Side-chain replacements in a minibinder against a Geobacillus cytosolic protein

The starting design is a 69-residue minibinder that sets two helices against its target, a cytosolic protein from Geobacillus.

Target sequence: MEGARMIIALVIDEQENVVSIMEGAIIRLYDTDSQTYEDYPNIAKQQQEGRRSAVLRFAKEKGADAFAAPPNTFCERSYAQAVEQHVQFYLLGHPISFREFEKRWQNGSLSSSDRLPAETIVPS

Starting design: NELERRLRLKKIFIKIEKVFIQDIIEKAKNSKSGKLSEEDKKRIASYEKKIKRLKRRVKELKKQIAAQQ

A model of the two together, with the target as the first chain:
């Protein structure tokens, strides 16, 4: 089922790097079919609690099927919610530029999973 | 064009920082006091400082783009 259209959510910082939910002010929704994206303010960044879950909920409401992020983007609670909602994960190893993310997607060098390694999940 | 991409991104971040300021203002209107707290004022000032820096970067990028032509 490679090549199926999906919407990949990711968070972008001021240098257009793909970063963890807590580190970027833009939520970007990347459409894999059209290879275009929509940008939204990461309002949840302003919250004292539930920031990761709020970003996840926003992304799902906008049609996200997947989330691309470096390690330590999800905590135990938000990870459990993402798994419950069948989110596909593209683990990036470390922050990369969005241009590099695009290249990896186009080259087919990104791997999805319905799970994240435990060491990449922020303890509660 | 890379410079134009950077310019577009900086303009988006300016809009986003303004959204953050408005979110603080709206929440203060809905609070018990109906007024900005001292912490709210400090947060707004920090975002305004970031907007000022971003606007300077936008001006610099516009000059660089004009110089290419």
């Amino acid at each position: 089922m490679e090549g199926a259209r999906m919407i990949i959510a990711l968070v972008i910082d001021e240098q257009e790097n793909v970063v963890s939910i807590m580190e970027g002010a833009i939520i970007r929704l990347y459409d894999t079919d059209s290879q275009t994206y929509e940008d939204y303010p990461n309002i949840a960044k302003q919250q004292q609690e539930g920031r990761r879950s709020a970003v996840l909920r926003f992304a799902k409401e906008k049609g996200a099927d997947a989330f691309a992020a470096p390690p330590n983007t999800f905590c135990e609670r938000s990870y459990a919610q993402a798994v419950e909602q069948h989110v596909q994960f593209y683990l990036l190893g470390h922050p990369i530029s969005f241009r590099e993310f695009e290249k990896r997607w186009q080259n087919g060098s990104l791997s999805s999973s319905d799970r994240l390694p435990a060491e990449t999940i922020v303890p509660s | 064009n890379e410079l134009e991409r950077r310019l577009r991104l900086k303009k988006i971040f300016i809009k986003i920082e303004k959204v953050f300021i408005q979110d603080i203002i709206e929440k203060a209107k809905n609070s018990k006091s109906g007024k900005l707290s001292e912490e709210d004022k400090k947060r707004i000032a920090s975002y305004e400082k970031k907007i000022k820096r971003l606007k300077r970067r936008v001006k610099e990028l516009k000059k660089q783009i004009a110089a290419q032509q």

On binder helix 1, Ile12, Phe13, Ile16, Val19 and Phe20 cover a surface around target Ala25, Ile26 and Pro41, while binder Arg5 and Leu9 meet target Glu16. Helix 2 reaches target Glu14 and Gln46. Structures and outcomes are computed rather than measured, with each effect drawn from a comparison of predicted interfaces. Each round modifies the best design so far, the incumbent, and is judged against it.

Round 1 makes the replacement D23G in helix 1, where binder Asp23 grazes target Ile43 and Gln46. Given D23G, the variant is expected to fall far short of the incumbent in binding. It has no reliable placement on the target. Such light contacts do not explain the loss, although glycine may destabilize the helix.

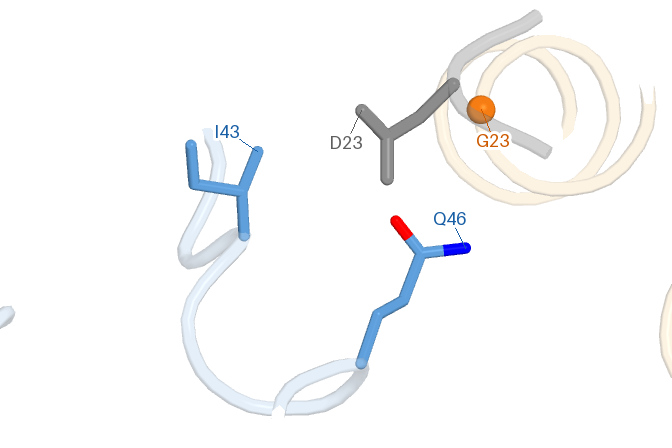
D23G is shown with the old side chain in gray, the new residue in orange, and target Ile43 and Gln46 in blue. In every panel, a dashed line is a polar contact in that particular model; some don't hold up in repeat predictions, and the text doesn't count them.

Round 2 tests F13K in helix 1, where binder Phe13 rests against target Asp13, Glu14, Ala25 and Ile26. In the prediction, F13K seems to hurt binding severely, and no clear bound arrangement emerges. Despite the nearby acids, a charged side chain probably suits the nonpolar surface of target Ala25 and Ile26 poorly.

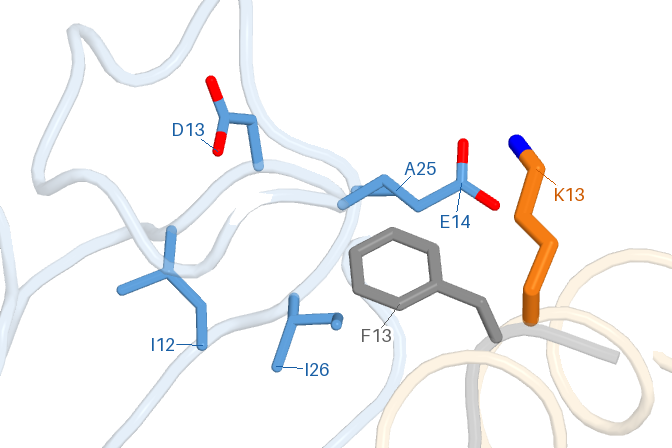
F13K is shown with target Ile12, Asp13, Glu14, Ala25 and Ile26.

Round 3 combines L9I in helix 1 with R43D in helix 2. Binder Leu9 lies against target Glu16, while binder Arg43 has no consistent partner. If both are applied, predicted binding goes down sharply, and the docking becomes uncertain. Altered branching at position 9 or added negative charge facing an acidic target could be responsible.

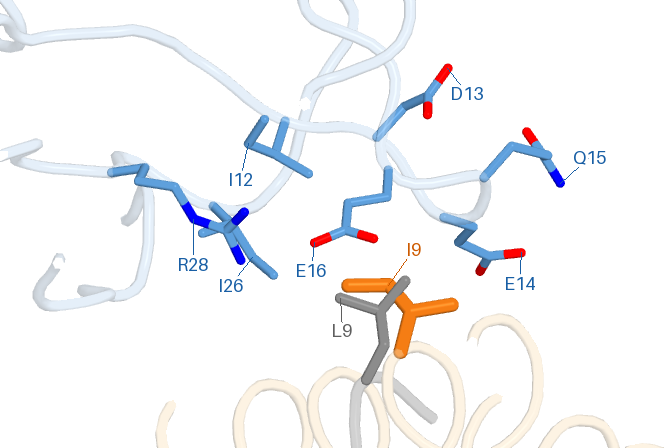
L9I is shown with target residues including Glu14, Gln15, Glu16 and Ile26.

Round 4 introduces R5N in helix 1. Binder Arg5 forms salt bridges with target Glu16 and Glu102, close to the like charges of target Arg28 and Arg99. The expected effect of R5N is to reduce binding. The complex is poorly defined, but neutral asparagine cannot form salt bridges, which suggests that they outweigh the nearby repulsion.

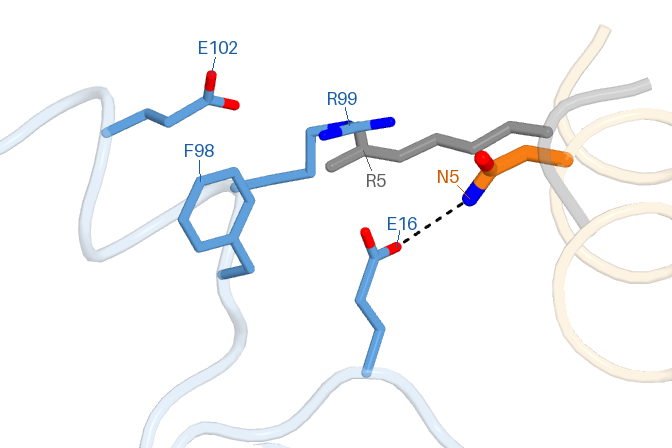
R5N is shown with target Glu16, Phe98, Arg99 and Glu102.

Round 5 pairs K10I with D23N, both in helix 1. Binder Lys10 hydrogen-bonds to the backbone of target Glu14, and binder Asp23 brushes target Ile43 and Gln46. If these replacements are made, the design is predicted to bind far worse, with no dependable orientation. Isoleucine cannot make the side-chain hydrogen bond and asparagine removes a charge, but their effects cannot be separated.

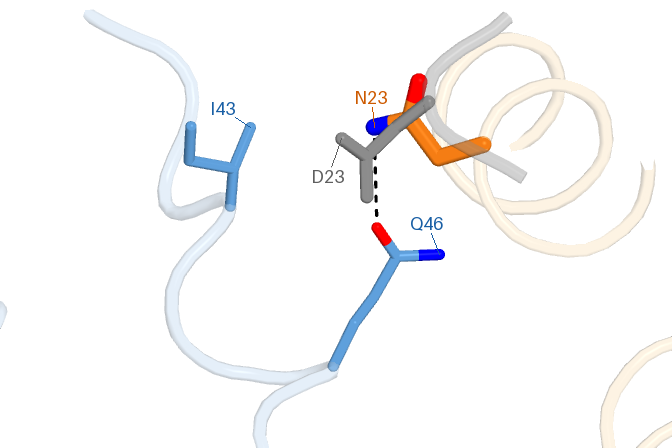
D23N is shown with target Ile43 and Gln46.

Round 6 makes F13H and R53G. Binder Phe13 covers the patch around target Ala25 and Ile26, and binder Arg53, in helix 2, forms a salt bridge with target Glu14. Given this pair, the variant is expected to fall short of the incumbent in binding. Its contacts cannot be assigned with confidence. A more polar ring, a missing salt bridge and a glycine within a helix are all plausible costs.

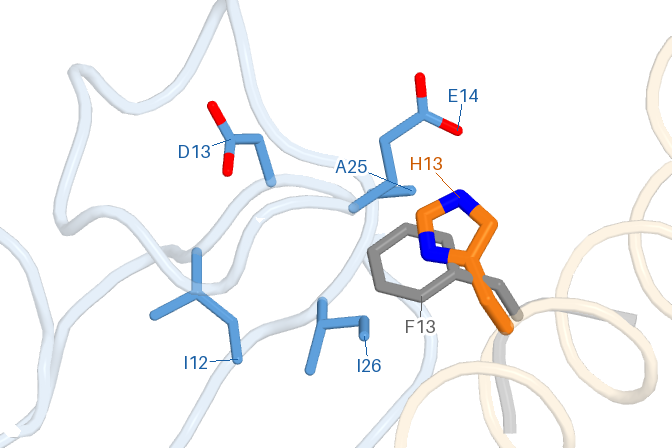
F13H is shown with target Ile12, Asp13, Glu14, Ala25 and Ile26.

Round 7 tests K50A in helix 2, where binder Lys50 only just reaches target Glu14. As modelled, K50A seems to hurt binding and leaves the binder's position unresolved. The lysine may supply an attraction to the glutamate that does not require close packing.

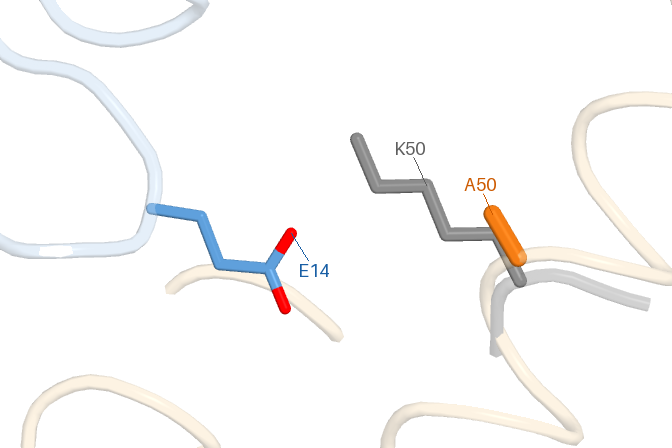
K50A is shown with target Glu14.

Round 8 introduces L9D where binder Leu9 leans on target Glu16. If L9D is applied, computed binding drops steeply, and no convincing complex forms. Aspartate probably both removes nonpolar packing and repels target Glu14 and Glu16. The starting design remains the incumbent.

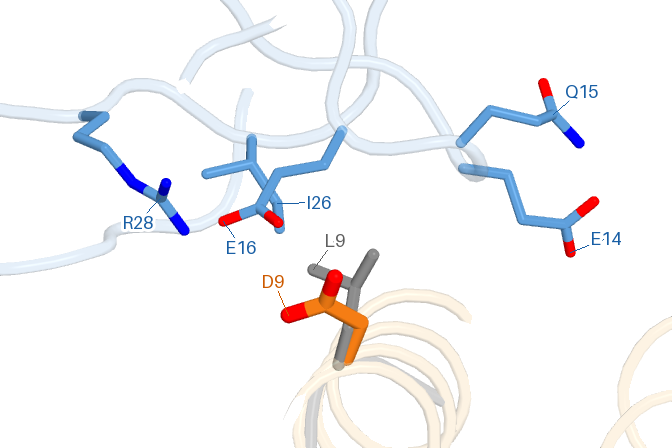
L9D, laid onto the earlier design's pose, is shown with target Glu14, Gln15, Glu16, Ile26 and Arg28.

Round 9 makes I12L in helix 1, where binder Ile12 contacts Ile26 on a target strand. The predicted effect of I12L is to improve binding, and the variant becomes the incumbent. Leu12 keeps the same partner. Elsewhere, binder Leu9 gains contact with target Gln15 and binder Arg43 hydrogen-bonds to the backbone of target Gln46, while binder Arg5 loses its salt bridge to target Glu102. Leucine's greater preference for helices, or a small shift in seating, may account for the gain.

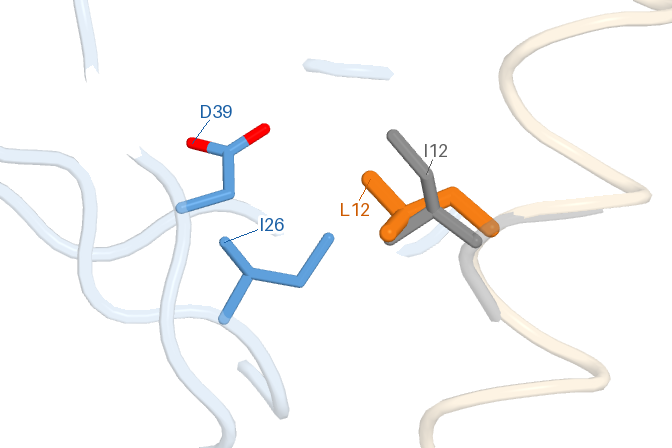
I12L is shown with target Ile26 and Asp39.

Round 10 combines L12E and D23S. In the incumbent, binder Leu12 touches target Ile26, while binder Asp23 rests on target Ile43 and hydrogen-bonds to target Gln46. If both replacements are made, the design is expected to bind worse. Glu12 still reaches target Ile26 but also presses against the like charge of target Asp39. Ser23 only skims target Gln46, and binder Leu9 loses target Gln15. Charge repulsion and the lost hydrogen bond may both contribute.

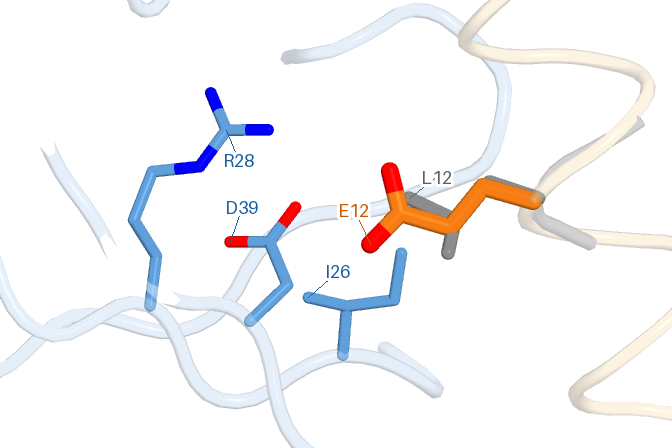
L12E is shown with target Ile26, Arg28 and Asp39.

Round 11 tests R5V, replacing the binder arginine that pairs with target Glu16. Given R5V, predicted binding falls far below that of the incumbent, and the binder has no settled placement. Valine, like asparagine, is short and uncharged, so both results suggest a need for reach and positive charge here.

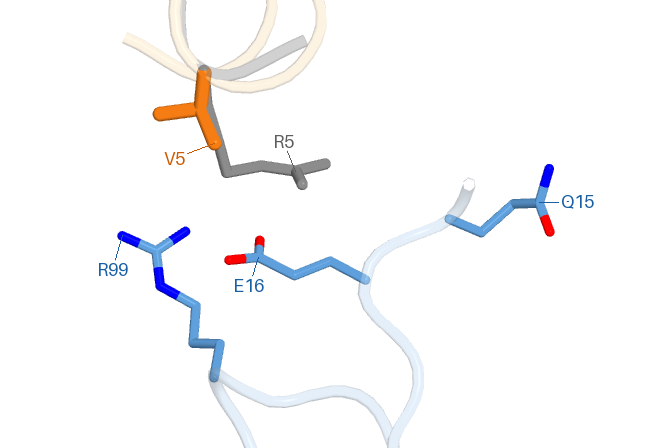
R5V is shown with target Gln15, Glu16 and Arg99.

Round 12 pairs F13I with R57K. Binder Phe13 contacts target Asp13, Glu14, Ala25 and Ile26, whereas binder Arg57, in helix 2, makes no persistent contact. In the prediction, the pair seems to help binding, and both replacements are carried forward. Ile13 sits against target Glu14 and Ile26, and Lys57 has no regular partner. Binder Leu9, Asp23 and Arg43 lose their respective contacts with target Gln15, Ile43 and the Gln46 backbone. Position 13 stays nonpolar, but the contacts do not explain the gain, and neither replacement can be credited alone.

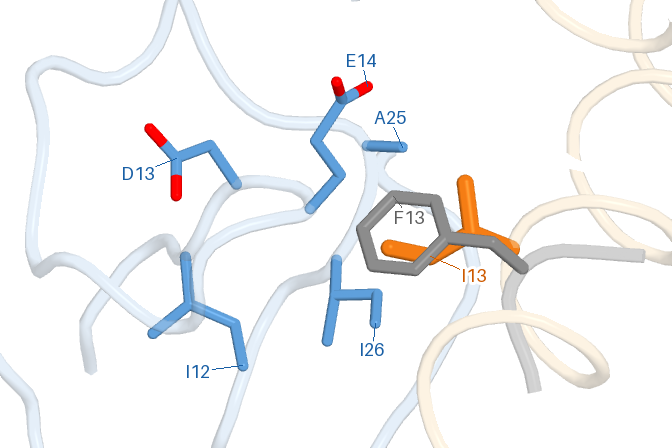
F13I is shown with target Ile12, Asp13, Glu14, Ala25 and Ile26.

Round 13 introduces K10Y at binder Lys10, which has no stable target contact in this incumbent. If K10Y is applied, modelled binding goes down. Tyr10 makes only glancing contact with target Glu14, which probably fails to compensate for removing a positive charge near this acidic loop.

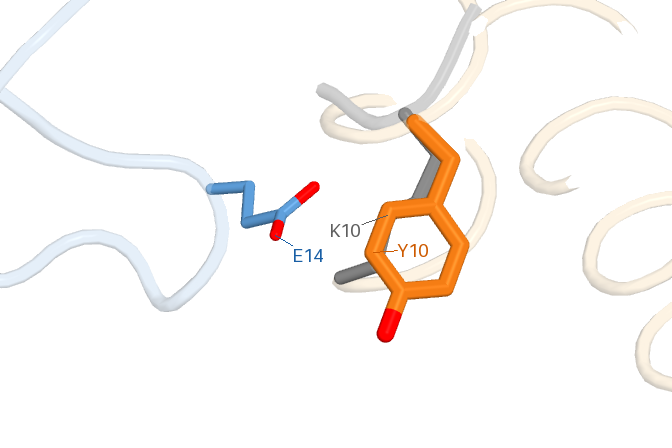
K10Y is shown with target Glu14.

Round 14 makes I16F in helix 1, where binder Ile16 lies against target Ile26 and Pro41. The expected effect is a large improvement in binding, and this variant becomes the incumbent. Phe16 retains both partners and extends to target Asp39 and Tyr40. Binder Leu9 gains packing with target Glu14, binder Phe20 reaches target Pro41, and binder Glu39 hydrogen-bonds to target Gln48, while binder Leu12 leaves target Ile26. The broad ring likely covers this strand surface more completely than isoleucine does.

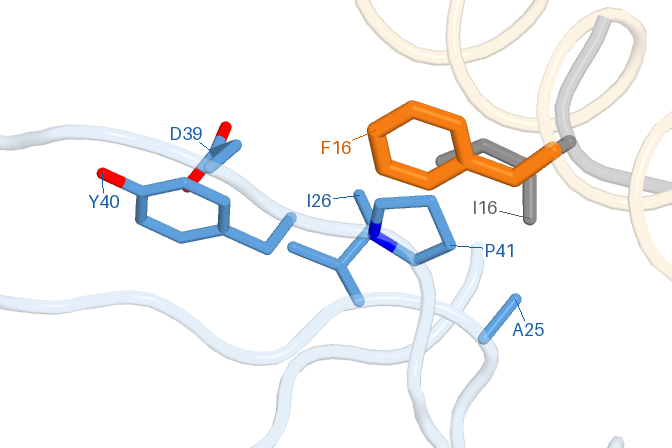
I16F is shown with target Ala25, Ile26, Asp39, Tyr40 and Pro41.

Round 15 combines L9D and F16L. Binder Leu9 now touches target Glu14 and Glu16, and binder Phe16 spans target Ile26, Asp39, Tyr40 and Pro41. If these replacements are made, the design is predicted to bind far worse, without a trustworthy bound structure. L9D is already very costly alone in round 8, so the result says little about leucine at position 16.

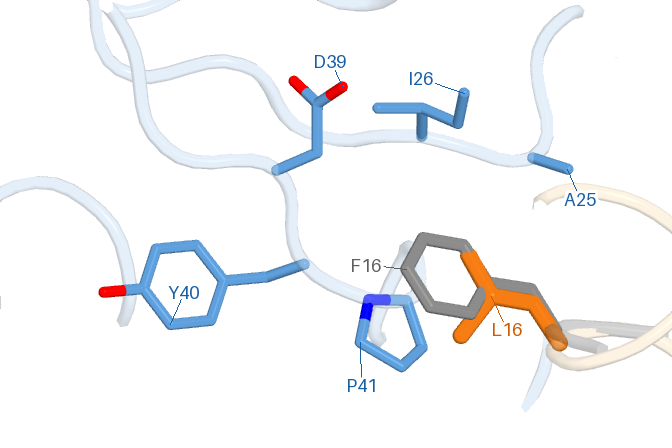
F16L, laid onto the earlier design's pose, is shown with target Ala25, Ile26, Asp39, Tyr40 and Pro41.

Round 16 tests K57T at binder Lys57, which in the current incumbent forms a salt bridge with target Glu14. Given K57T, the variant is expected to roughly equal the incumbent in binding, and Lys57 is retained. Thr57 makes no lasting contact. The bridge may be dispensable because binder Lys50 and Arg53 engage the same glutamate.

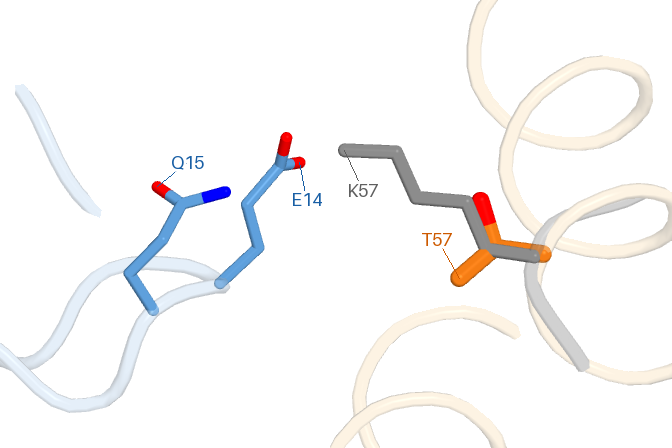
K57T is shown with target Glu14 and Gln15.

Round 17 pairs R5V with F16D. Binder Arg5 bridges to target Glu16 and hydrogen-bonds to target Tyr37, near the like charge of target Arg28, while binder Phe16 covers target Ile26 and Asp39 through Pro41. As computed, the pair seems to hurt binding greatly, and the interface is left undefined. R5V is damaging by itself in round 11. An aspartate beside target Asp39 plausibly adds repulsion and removes packing, but its share is unknown.

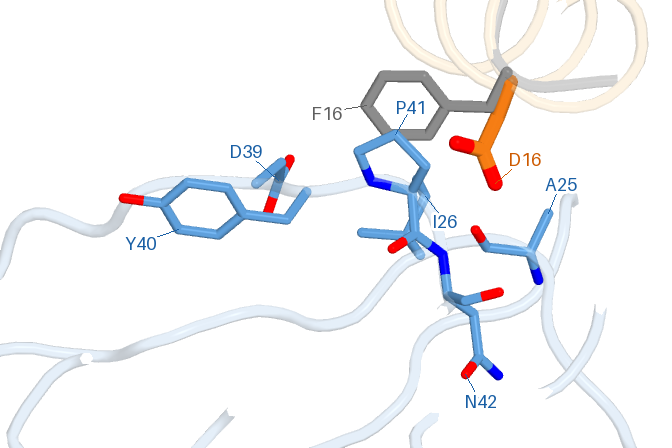
F16D, laid onto the earlier design's pose, is shown with target residues including Ile26, Asp39, Tyr40 and Pro41.

The best design overall is the round 14 variant, which carries I12L, F13I, I16F and R57K. It is predicted to bind far better than the starting design, and its interface is modelled with confidence.

Final design: NELERRLRLKKLIIKFEKVFIQDIIEKAKNSKSGKLSEEDKKRIASYEKKIKRLKRKVKELKKQIAAQQ

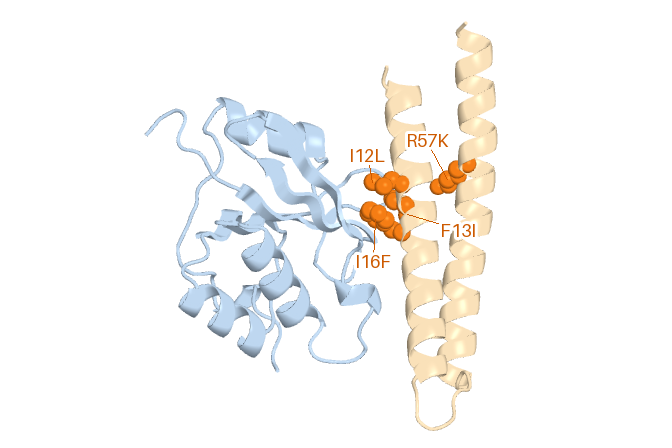
The whole final complex is shown with the target in pale blue, the binder in pale orange, and side chains that differ from the start as orange spheres.

For this target, the predictions favor a nonpolar face on helix 1, bordered by positive charge. The clearest gain comes from phenylalanine at binder position 16, spread over target Ile26, Asp39, Tyr40 and Pro41. Leucine is favored at binder positions 9 and 12, and position 13 suits a nonpolar residue, although isoleucine there is tested only together with R57K. Binder Val19 and Phe20 extend this face over target Pro41 but are never varied.

Around that core, the predictions favor arginine at binder position 5, facing target Glu16, and basic residues near target Glu14. The evidence is direct for binder Lys10 and Lys50 and less certain for Arg53, while position 57 tolerates threonine. Binder Asp23, beside target Gln46, is best retained. The predictions argue against a short neutral residue at binder position 5, an acid at 9, lysine at 13 and glycine at 23. On the weaker evidence of paired replacements, they also disfavor acids at positions 12 and 16, next to target Asp39.